# Antibody recognition of a polar surface on lambda protein D

Binding a polar surface means replacing the water around its backbone and side chains with equally good partners. The site considered here, on bacteriophage lambda head decoration protein D, poses this problem: a largely polar loop runs between helical segments, with a few hydrophobic residues nearby. Every binding outcome below is computed from a predicted structure, and neither structures nor outcomes are measured.

Target sequence: MSELSKSLGTMEYDGLIADINPKLVVSGGTLRKLGAAGTIKRGTILAKSGGTAGDNKLVALGTAASGDTETLTAYAILCDDVEVGTTDDVTVPVYLAGCFNLNKCVTINDHTITEAEKDALRNGGIFFKAAAPAL

Starting antibody Fv: VH: EVQLVQSGAEVKKPGSSVKVSCKASGGIFGRYSYSWVRQAPGQGLEWMGVIIPSADIINYAQKFQGRVTITADESTSTAYMELSSLRSEDTAVYYCARRPLVELEDTDIYWGQGTLVTVSS VL: NFMLTQPHSVSESPGKTVTISCTRSSGSIGGNNVQWYQQRPGSAPTTVIYENTKRQSGVPDRFSGSIDSSSNSASLTISGLKTEDEADYYCQSSESFIMARVFGGGTKLTVL

The predicted pose of the binder on its target:
């Protein structure tokens, strides 16, 4: 099966990326500073702030929109764990496209990922493999 | 249908440990988070911790940090909660609850039937 | 940590409307999802409302949840009260990012 390389059994297999097709697209994105410092984990689905009150920044999916004129649209997946404080936004790499394992994606605030959010991600090039019950 | 079936009632002595099981049926085990909540006699609900097996995330209430261990066995679709160094005030009904991570056919939050743990000398 | 404060008890007559409040001591109520649970005597809890306003399957639309940012509170409103609604009701919210959850103390609803 393998060359028995230990590299096949380590960081390369956290399971977030489910397939090499479609090709991963990575870009920079600005995470909005938080009300209290925290770590946003790799695999967190990110929403982009839009609408007339939107600031084009990214927040973890599950964040409440600020009033009626901000829209938060599922947009990207966070590449790496990131510490975010209360004073400054953080620019980080994010996945804009690829095929991901939905079971390895996370949200905040007990938010259940909706079909509409999955559709928004798919429209942007983020596809999900069906959850594998090998678990 | 969907069921969370918990292990039976237990009577324990102070200083010992208890491990409660919560076997889930219906749905794919890795598509849910599993929380543990307890209720002492005549009292309200108290959150103990959560596991998200697919993401390898476990988080405990500060009150129970160091005494509680939450695990999952994906091959048997079972979540576990172990509470150590038991005291009389740990006498309670222990519940598991399941919450979907992704909207599928079912968005509901289900609760197990509860497991009474009595700690007495 | 934060606390969620509920009235200890409320009562109202069949057919009327009752509102159960859930006030958050620190942090914004609107920044974290609120769930509402119902527990009848001798039974496990069941879910009524999740994510502030969404009803669990099988919950009639006379149950509704709401958020009031000005009072930093959530509310469960039950209209058209029925005797079967007599139960304890708990709110629950969370701290972002550390995934900690907090329950309110519970409210005993009596339907006279």
């Amino acid at each position: 099966m393998s060359e028995l390389s230990k590299s096949l059994g380590t960081m390369e297999y956290d399971g977030l990326i489910a397939d090499i097709n479609p090709k991963l697209v990575v870009s920079g994105g600005t995470l909005r500073k938080l009300g209290a410092a925290g770590t946003i984990k790799r695999g967190t689905i990110l929403a982009k702030s839009g609408g007339t009150a939107g600031d084009n920044k990214l927040v973890a999916l599950g964040t409440a929109a600020s009033g009626d004129t901000e829209t938060l649209t599922a947009y990207a997946i966070l590449c790496d764990d990131v510490e975010v404080g209360t004073t400054d936004d953080v620019t980080v790499p994010v996945y804009l496209a690829g095929c991901f394992n939905l079971n390895k994606c996370v949200t905040i605030n007990d938010h259940t990922i909706t079909e509409a959010e999955k559709d928004a991600l798919r429209n942007g090039g983020i596809f999900f493999k069906a959850a594998a019950p090998a678990l | 249908e969907v069921q969370l079936v918990q292990s039976g009632a237990e009577v324990k002595k102070p200083g010992s440990s208890v491990k409660v099981s919560c076997k889930a049926s219906g749905g794919i085990f890795g598509r849910y988070s599993y929380s543990w909540v307890r209720q002492a006699p005549g009292q309200g609900l108290e959150w103990m911790g959560v596991i998200i097996p697919s993401a390898d995330i476990i988080n405990y209430a500060q009150k129970f940090q160091g005494r509680v261990t939450i695990t999952a066995d994906e091959s048997t679709s079972t979540a576990y909660m172990e509470l150590s160094s038991l005291r009389s005030e740990d006498t309670a009904v222990y519940y598991c609850a399941r919450r979907p991570l992704v909207e599928l056919e079912d968005t509901d939050i289900y609760w197990g039937q509860g497991t009474l743990v009595t700690v007495s000398s | 940590n934060f606390m969620l404060t509920q009235p200890h008890s409320v009562s109202e007559s069949p057919g009327k409307t009752v509102t159960i409040s859930c006030t958050r001591s620190s942090g914004s109520i609107g920044g974290n999802n609120v769930q509402w649970y119902q527990q009848r005597p001798g039974s496990a809890p069941t879910t009524v409302i999740y994510e502030n306003t969404k009803r669990q399957s099988g919950v009639p639309d006379r149950f509704s949840g709401s958020i009031d940012s000005s009072s930093n509170s959530a509310s469960l409103t039950i209209s058209g009260l029925k005797t079967e609604d007599e139960a304890d009701y708990y709110c629950q919210s969370s701290e972002s990012f550390i995934m900690a959850r907090v329950f309110g103390g519970g409210t005993k609803l009596t339907v006279l």

Numbering is sequential along each chain and follows no antibody scheme. Antibody residues are marked heavy or light. Each trial is compared with the parent, the best design up to that point.

## 1. Light Met99→Tyr

With light Met99→Tyr, predicted affinity is higher, and the change is kept. The methionine in CDR-L3 has no consistent contact with the target, whereas tyrosine grazes target Lys41, Val106 and Thr107. A rigid ring with a polar tip plausibly suits this mixed polar and nonpolar patch.

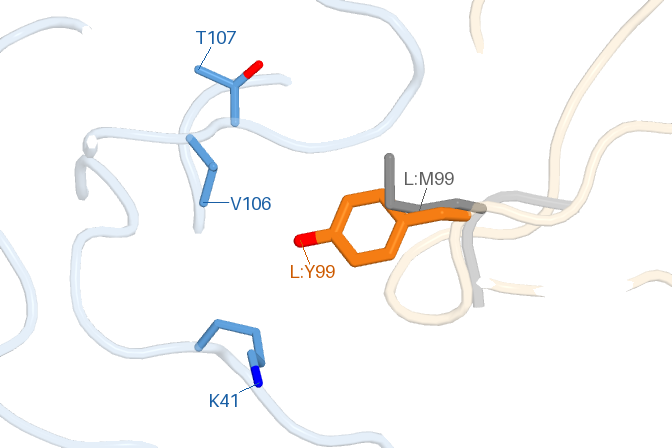
Light Met99→Tyr, with the old side chain gray, the new one orange, and target Lys41, Val106 and Thr107 blue. These views use one predicted model apiece and draw its polar contacts as dashes; some don't hold up in repeat predictions, and the text doesn't count them.

## 2. Light Asn32→Tyr and Thr53→Ser

Light Asn32→Tyr with light Thr53→Ser scores above the parent, and both carry forward. In CDR-L1, light Asn32 rests against target Asn109, which the tyrosine only brushes. Light position 53, in CDR-L2, has no lasting contact before or after. These contacts do not explain the gain.

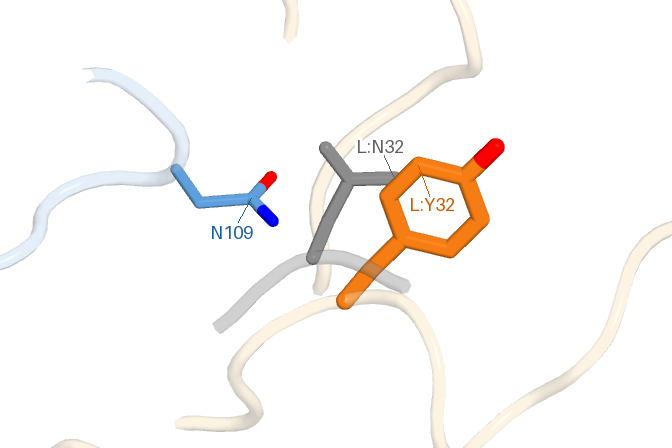
Light Asn32→Tyr beside target Asn109.

## 3. Heavy Glu103→Gly

Predicted binding is greatly reduced by heavy Glu103→Gly, so the parent stays. This CDR-H3 glutamate pairs its backbone with that of target Ile113, lies against target Thr114 and hydrogen-bonds to the backbone of target Glu115. The variant cannot be placed reliably. Glycine removes the side chain and adds flexibility, which may also loosen the backbone pairing.

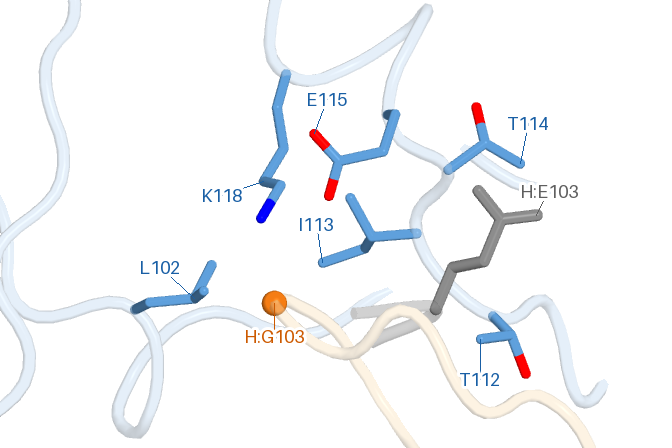
Heavy Glu103→Gly, overlaid on the parent's pose, with target Leu102, Thr112 to Glu115 and Lys118.

## 4. Heavy Pro100→Met, Leu104→Asp, Glu105→Asp and Asp108→Asn

The CDR-H3 combination of heavy Pro100→Met, Leu104→Asp, Glu105→Asp and Asp108→Asn is computed to be favorable and becomes the parent. Methionine preserves proline's packing and backbone hydrogen bond with target Thr112. Heavy position 104 gives up glancing contacts with target Glu115 and Lys118, and heavy position 105 remains unengaged. Heavy Asn108 hydrogen-bonds to target Thr112, where the aspartate had no steady partner. An amide can donate as well as accept, making this bond a plausible contributor, although no change is isolated.

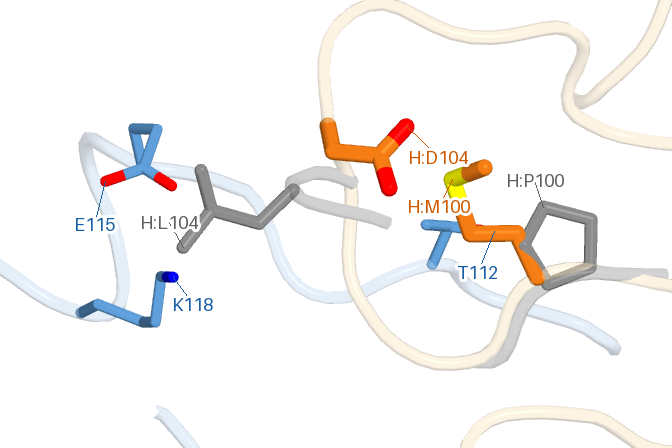
Heavy Pro100→Met and Leu104→Asp with target Thr112, Glu115 and Lys118.

## 5. Heavy Tyr34→Phe and light Ser96→His

Predicted affinity is lower for heavy Tyr34→Phe with light Ser96→His, and the pair is set aside. Neither aromatic residue in CDR-H1 engages the target. In CDR-L3, histidine packs against target Ile108 and Asn109, which serine only skims.

Elsewhere, heavy Arg31 gains a hydrogen bond to the target Cys105 backbone, and heavy Ile57 meets target Val106. However, heavy Arg99 loses its salt bridge to target Asp110, while heavy Met100 and Val102 lose packing against target Thr112 and Ile113, respectively. The CDR-H3 losses may outweigh the gains.

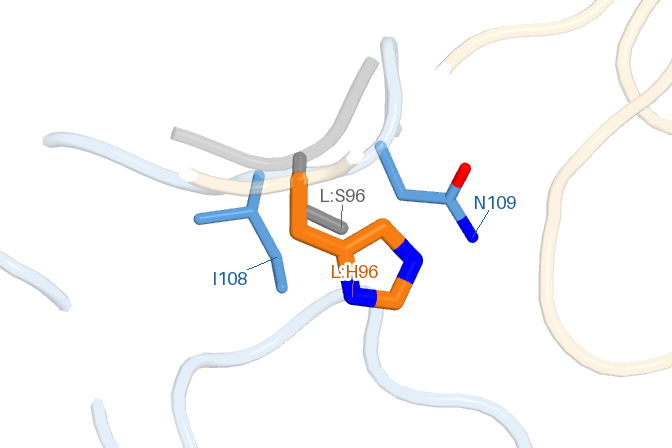
Light Ser96→His with target Ile108 and Asn109.

## 6. Light Glu51→Lys

Light Glu51→Lys scores far below the parent and is discarded. The CDR-L2 glutamate sits against target His111 and hydrogen-bonds both to it and to the target Thr112 backbone. With lysine, no dependable pose emerges. The likely reason is that a positively charged donor cannot replace a carboxylate that accepts hydrogen bonds.

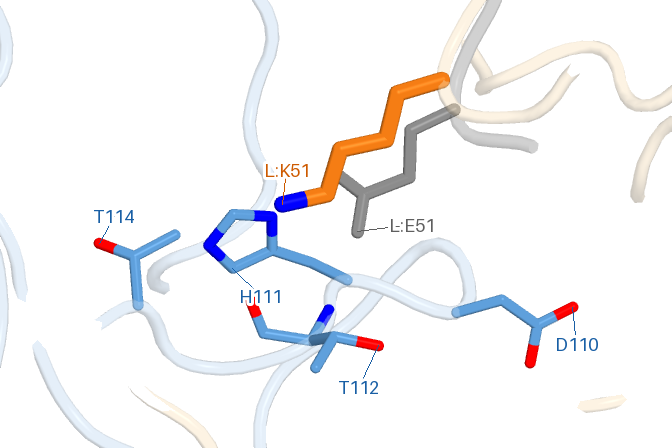
Light Glu51→Lys, overlaid on the parent's pose, with target Asp110, His111, Thr112 and Thr114.

## 7. Heavy Tyr34→Phe

Heavy Tyr34→Phe alone leaves predicted binding essentially unchanged and is not adopted. Neither residue makes a persistent target contact, although heavy Met100 again loses its packing against target Thr112. The hydroxyl appears dispensable in this parent, and its removal alone does not account for trial 5.

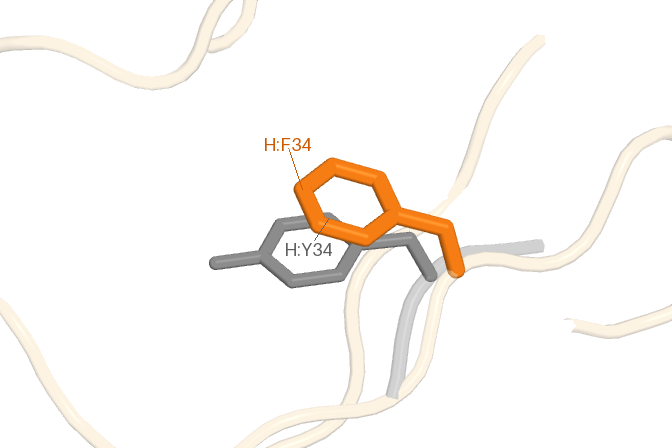
Heavy Tyr34→Phe, with no target residue near enough to draw.

## 8. Heavy Leu101→Phe and Glu103→Asn

Together, heavy Leu101→Phe and Glu103→Asn are computed to be strongly unfavorable, and neither is kept. Both original residues form main-chain hydrogen bonds with the backbone of target Ile113; the variant's placement is uncertain. The bulkier ring might disturb this pairing, or the shorter, neutral asparagine might miss the target Glu115 backbone.

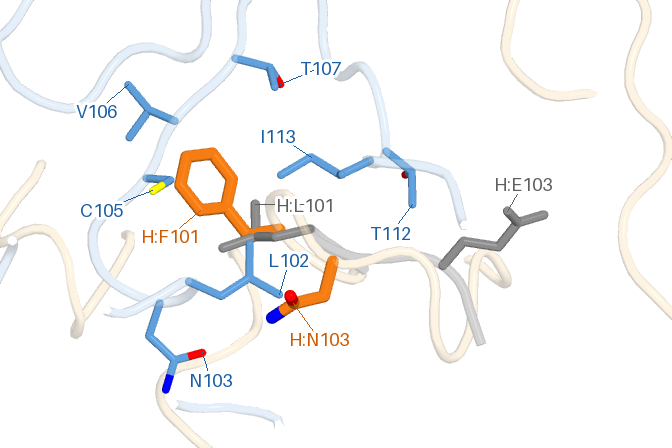
Heavy Leu101→Phe and Glu103→Asn, overlaid on the parent's pose, with target residues including Leu102, Thr112 and Ile113.

## 9. Heavy Ala55→Thr and Glu103→Thr

After heavy Ala55→Thr and Glu103→Thr, predicted affinity is much lower, and the parent stands. The CDR-H2 alanine only grazes target Val106, while the glutamate spans target Ile113 to Glu115. No trustworthy complex is predicted. Threonine probably lacks glutamate's reach, though added bulk at heavy position 55 could also contribute.

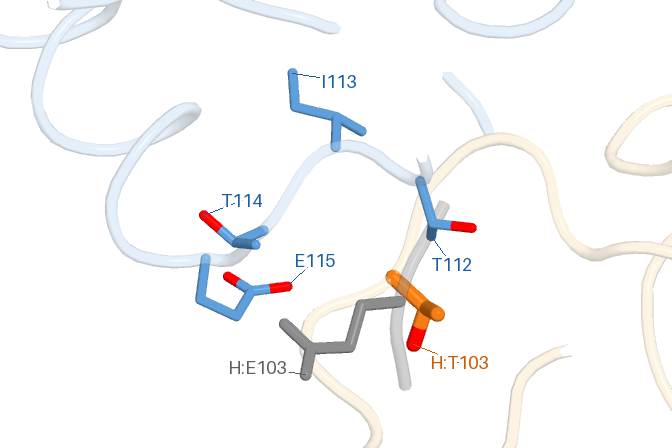
Heavy Glu103→Thr with target Thr112, Ile113, Thr114 and Glu115.

## 10. Heavy Leu101→Tyr and Glu103→Asp

The variant with heavy Leu101→Tyr and Glu103→Asp scores far below the parent and is dropped. Both backbone partners of target Ile113 are again replaced, and the new contacts cannot be assigned. Aspartate keeps the charge but is one methylene shorter, suggesting that length matters, although the tyrosine confounds that reading.

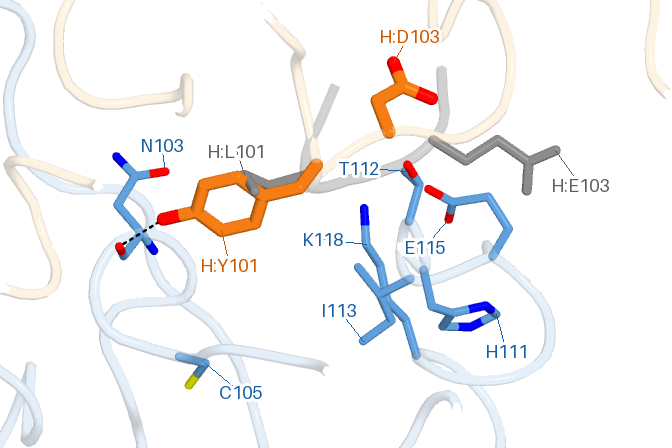
Heavy Leu101→Tyr and Glu103→Asp with target residues including Thr112, Ile113 and Glu115.

## 11. Heavy Arg99→Glu and Glu103→Thr, light Glu95→Asn and Arg101→Tyr

Combining heavy Arg99→Glu and Glu103→Thr with light Glu95→Asn and Arg101→Tyr sharply reduces predicted binding, so none is retained. In the parent, both arginines form salt bridges with target Asp110, and light Glu95 brushes target Asn109. The variant has no reliable pose. Removing both positive charges and introducing a carboxylate probably disfavors target Asp110, but losing heavy Glu103 could suffice by itself.

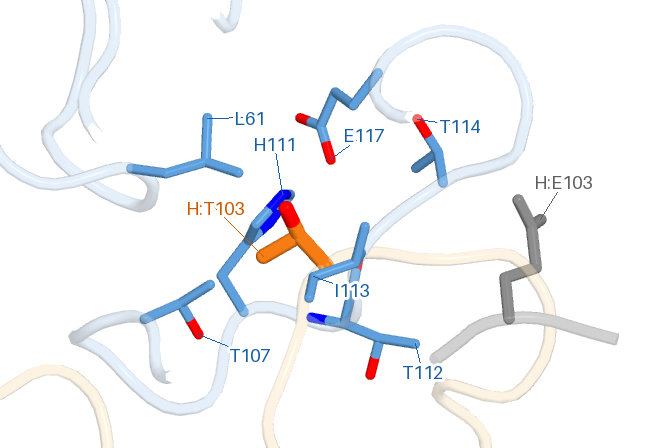
Heavy Glu103→Thr, overlaid on the parent's pose, with target residues including His111 to Thr114.

## 12. Light Ser96→His and Ile98→Ser

Predicted binding is improved by light Ser96→His with light Ile98→Ser, and both enter the parent. Histidine again turns marginal contact with target Ile108 and Asn109 into packing, while light position 98 stays unengaged. Target Asp110 gains hydrogen bonds from light Gln35 and Gln92, but loses one from light Ser94 and its backbone bond with heavy Arg99. Light Ser94 also stops packing against target Asn109.

Unlike in trial 5, the heavy Arg99 salt bridge survives. The histidine's value may therefore depend on the accompanying change, or the gain may come from light Ser98.

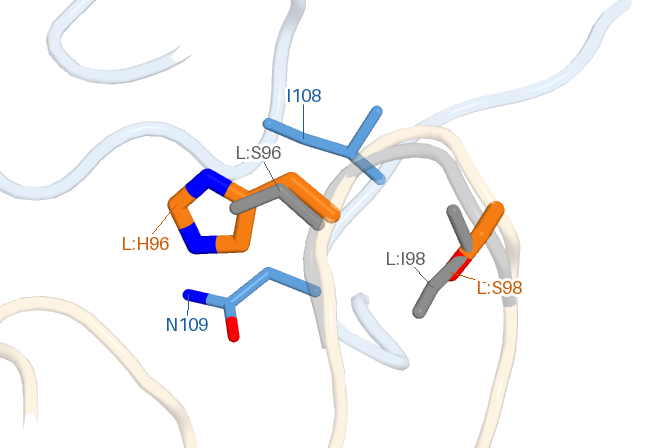
Light Ser96→His and Ile98→Ser with target Ile108 and Asn109.

## 13. Heavy Ile57→Leu, Arg99→Lys and Leu101→Val, light Arg101→Ser

Heavy Ile57→Leu, Arg99→Lys and Leu101→Val with light Arg101→Ser give far lower predicted affinity and are rejected. In the parent, heavy Ile57 lies against target Lys41 and Val106, heavy Leu101 pairs with the target Ile113 backbone, and both arginines hold target Asp110. The variant's geometry is unresolved. Serine cannot form a salt bridge and lysine lacks arginine's planar array of donors, so poorer pairing with target Asp110 is one possible cause.

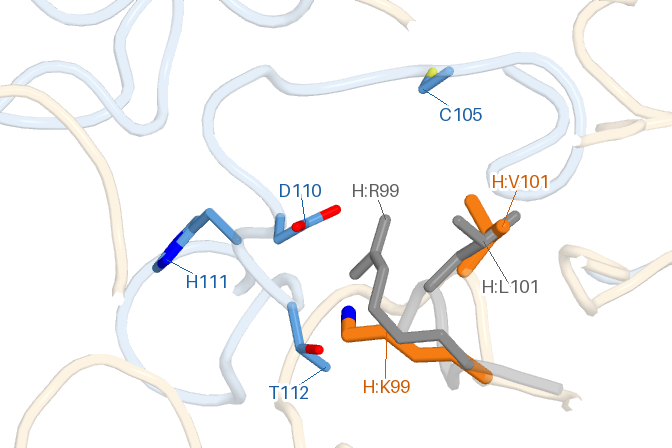
Heavy Arg99→Lys and Leu101→Val, overlaid on the parent's pose, with target Cys105, Asp110, His111 and Thr112.

## 14. Heavy Arg31→Met, light Ser94→Asn, His96→Gln and Arg101→Thr

Heavy Arg31→Met with light Ser94→Asn, His96→Gln and Arg101→Thr is computed to be highly unfavorable, leaving the parent in place. Heavy Arg31 only skims target Asn103 and Ala130, as light Ser94 does target Asn109 and Asp110. Light His96 supplies packing, and light Arg101 a salt bridge. With no credible pose for the variant, loss of that bridge is a reasonable but unproven explanation.

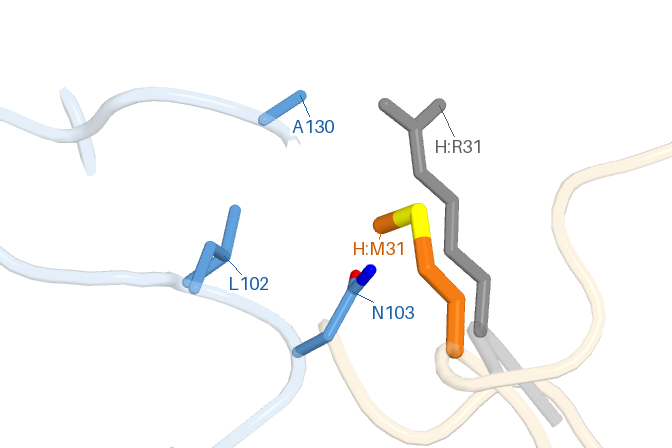
Heavy Arg31→Met, overlaid on the parent's pose, with target Leu102, Asn103 and Ala130.

## The resulting design and what the site favors

The best design comes from trial 12 and also carries the changes of trials 1, 2 and 4. Its predicted affinity is far higher than that of the starting antibody, and its interface is modelled with confidence.

Final sequence: VH: EVQLVQSGAEVKKPGSSVKVSCKASGGIFGRYSYSWVRQAPGQGLEWMGVIIPSADIINYAQKFQGRVTITADESTSTAYMELSSLRSEDTAVYYCARRMLVEDDDTNIYWGQGTLVTVSS VL: NFMLTQPHSVSESPGKTVTISCTRSSGSIGGYNVQWYQQRPGSAPTTVIYENSKRQSGVPDRFSGSIDSSSNSASLTISGLKTEDEADYYCQSSEHFSYARVFGGGTKLTVL

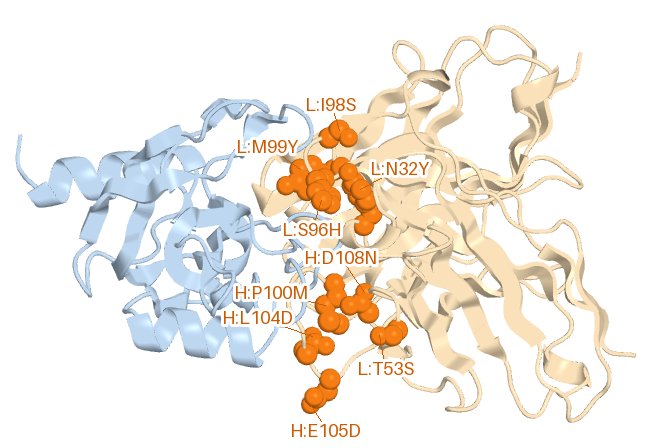
The final complex, with the target pale blue, the antibody pale orange and side chains that differ from the start as orange spheres.

The predictions favor a binder that supplies polar partners along target Asn109 to Glu115. Target Asn109 bonds to light Gly31 and Asn33. Target Asp110 takes arginines at heavy 99 and light 101, supported by light Gln35 and Gln92. Target His111 and Thr112 take a carboxylate at light 51, with heavy Met100 and Asn108 also bonding to the threonine. Heavy Leu101 and Glu103 pair with the target Ile113 backbone, and the long glutamate side chain reaches the backbone of target Glu115.

Around this core, the models favor nonpolar and aromatic packing: light Phe97 against target Leu34, Ile40, Ala60 and Ile108, heavy Val102 against target Leu102, Ile113 and Lys118, and heavy Ile57 against target Lys41 and Val106. Tyrosine is preferred to methionine at light 99, and in the final model it bonds to the target Thr107 backbone. Histidine at light 96 adds packing, though its benefit is uncertain.

The predictions argue most directly against glycine at heavy 103 and lysine at light 51. Every combination that shortens heavy Glu103 or replaces an arginine partner of target Asp110 also scores far below its parent, so these residues are best preserved while the surrounding positions are varied.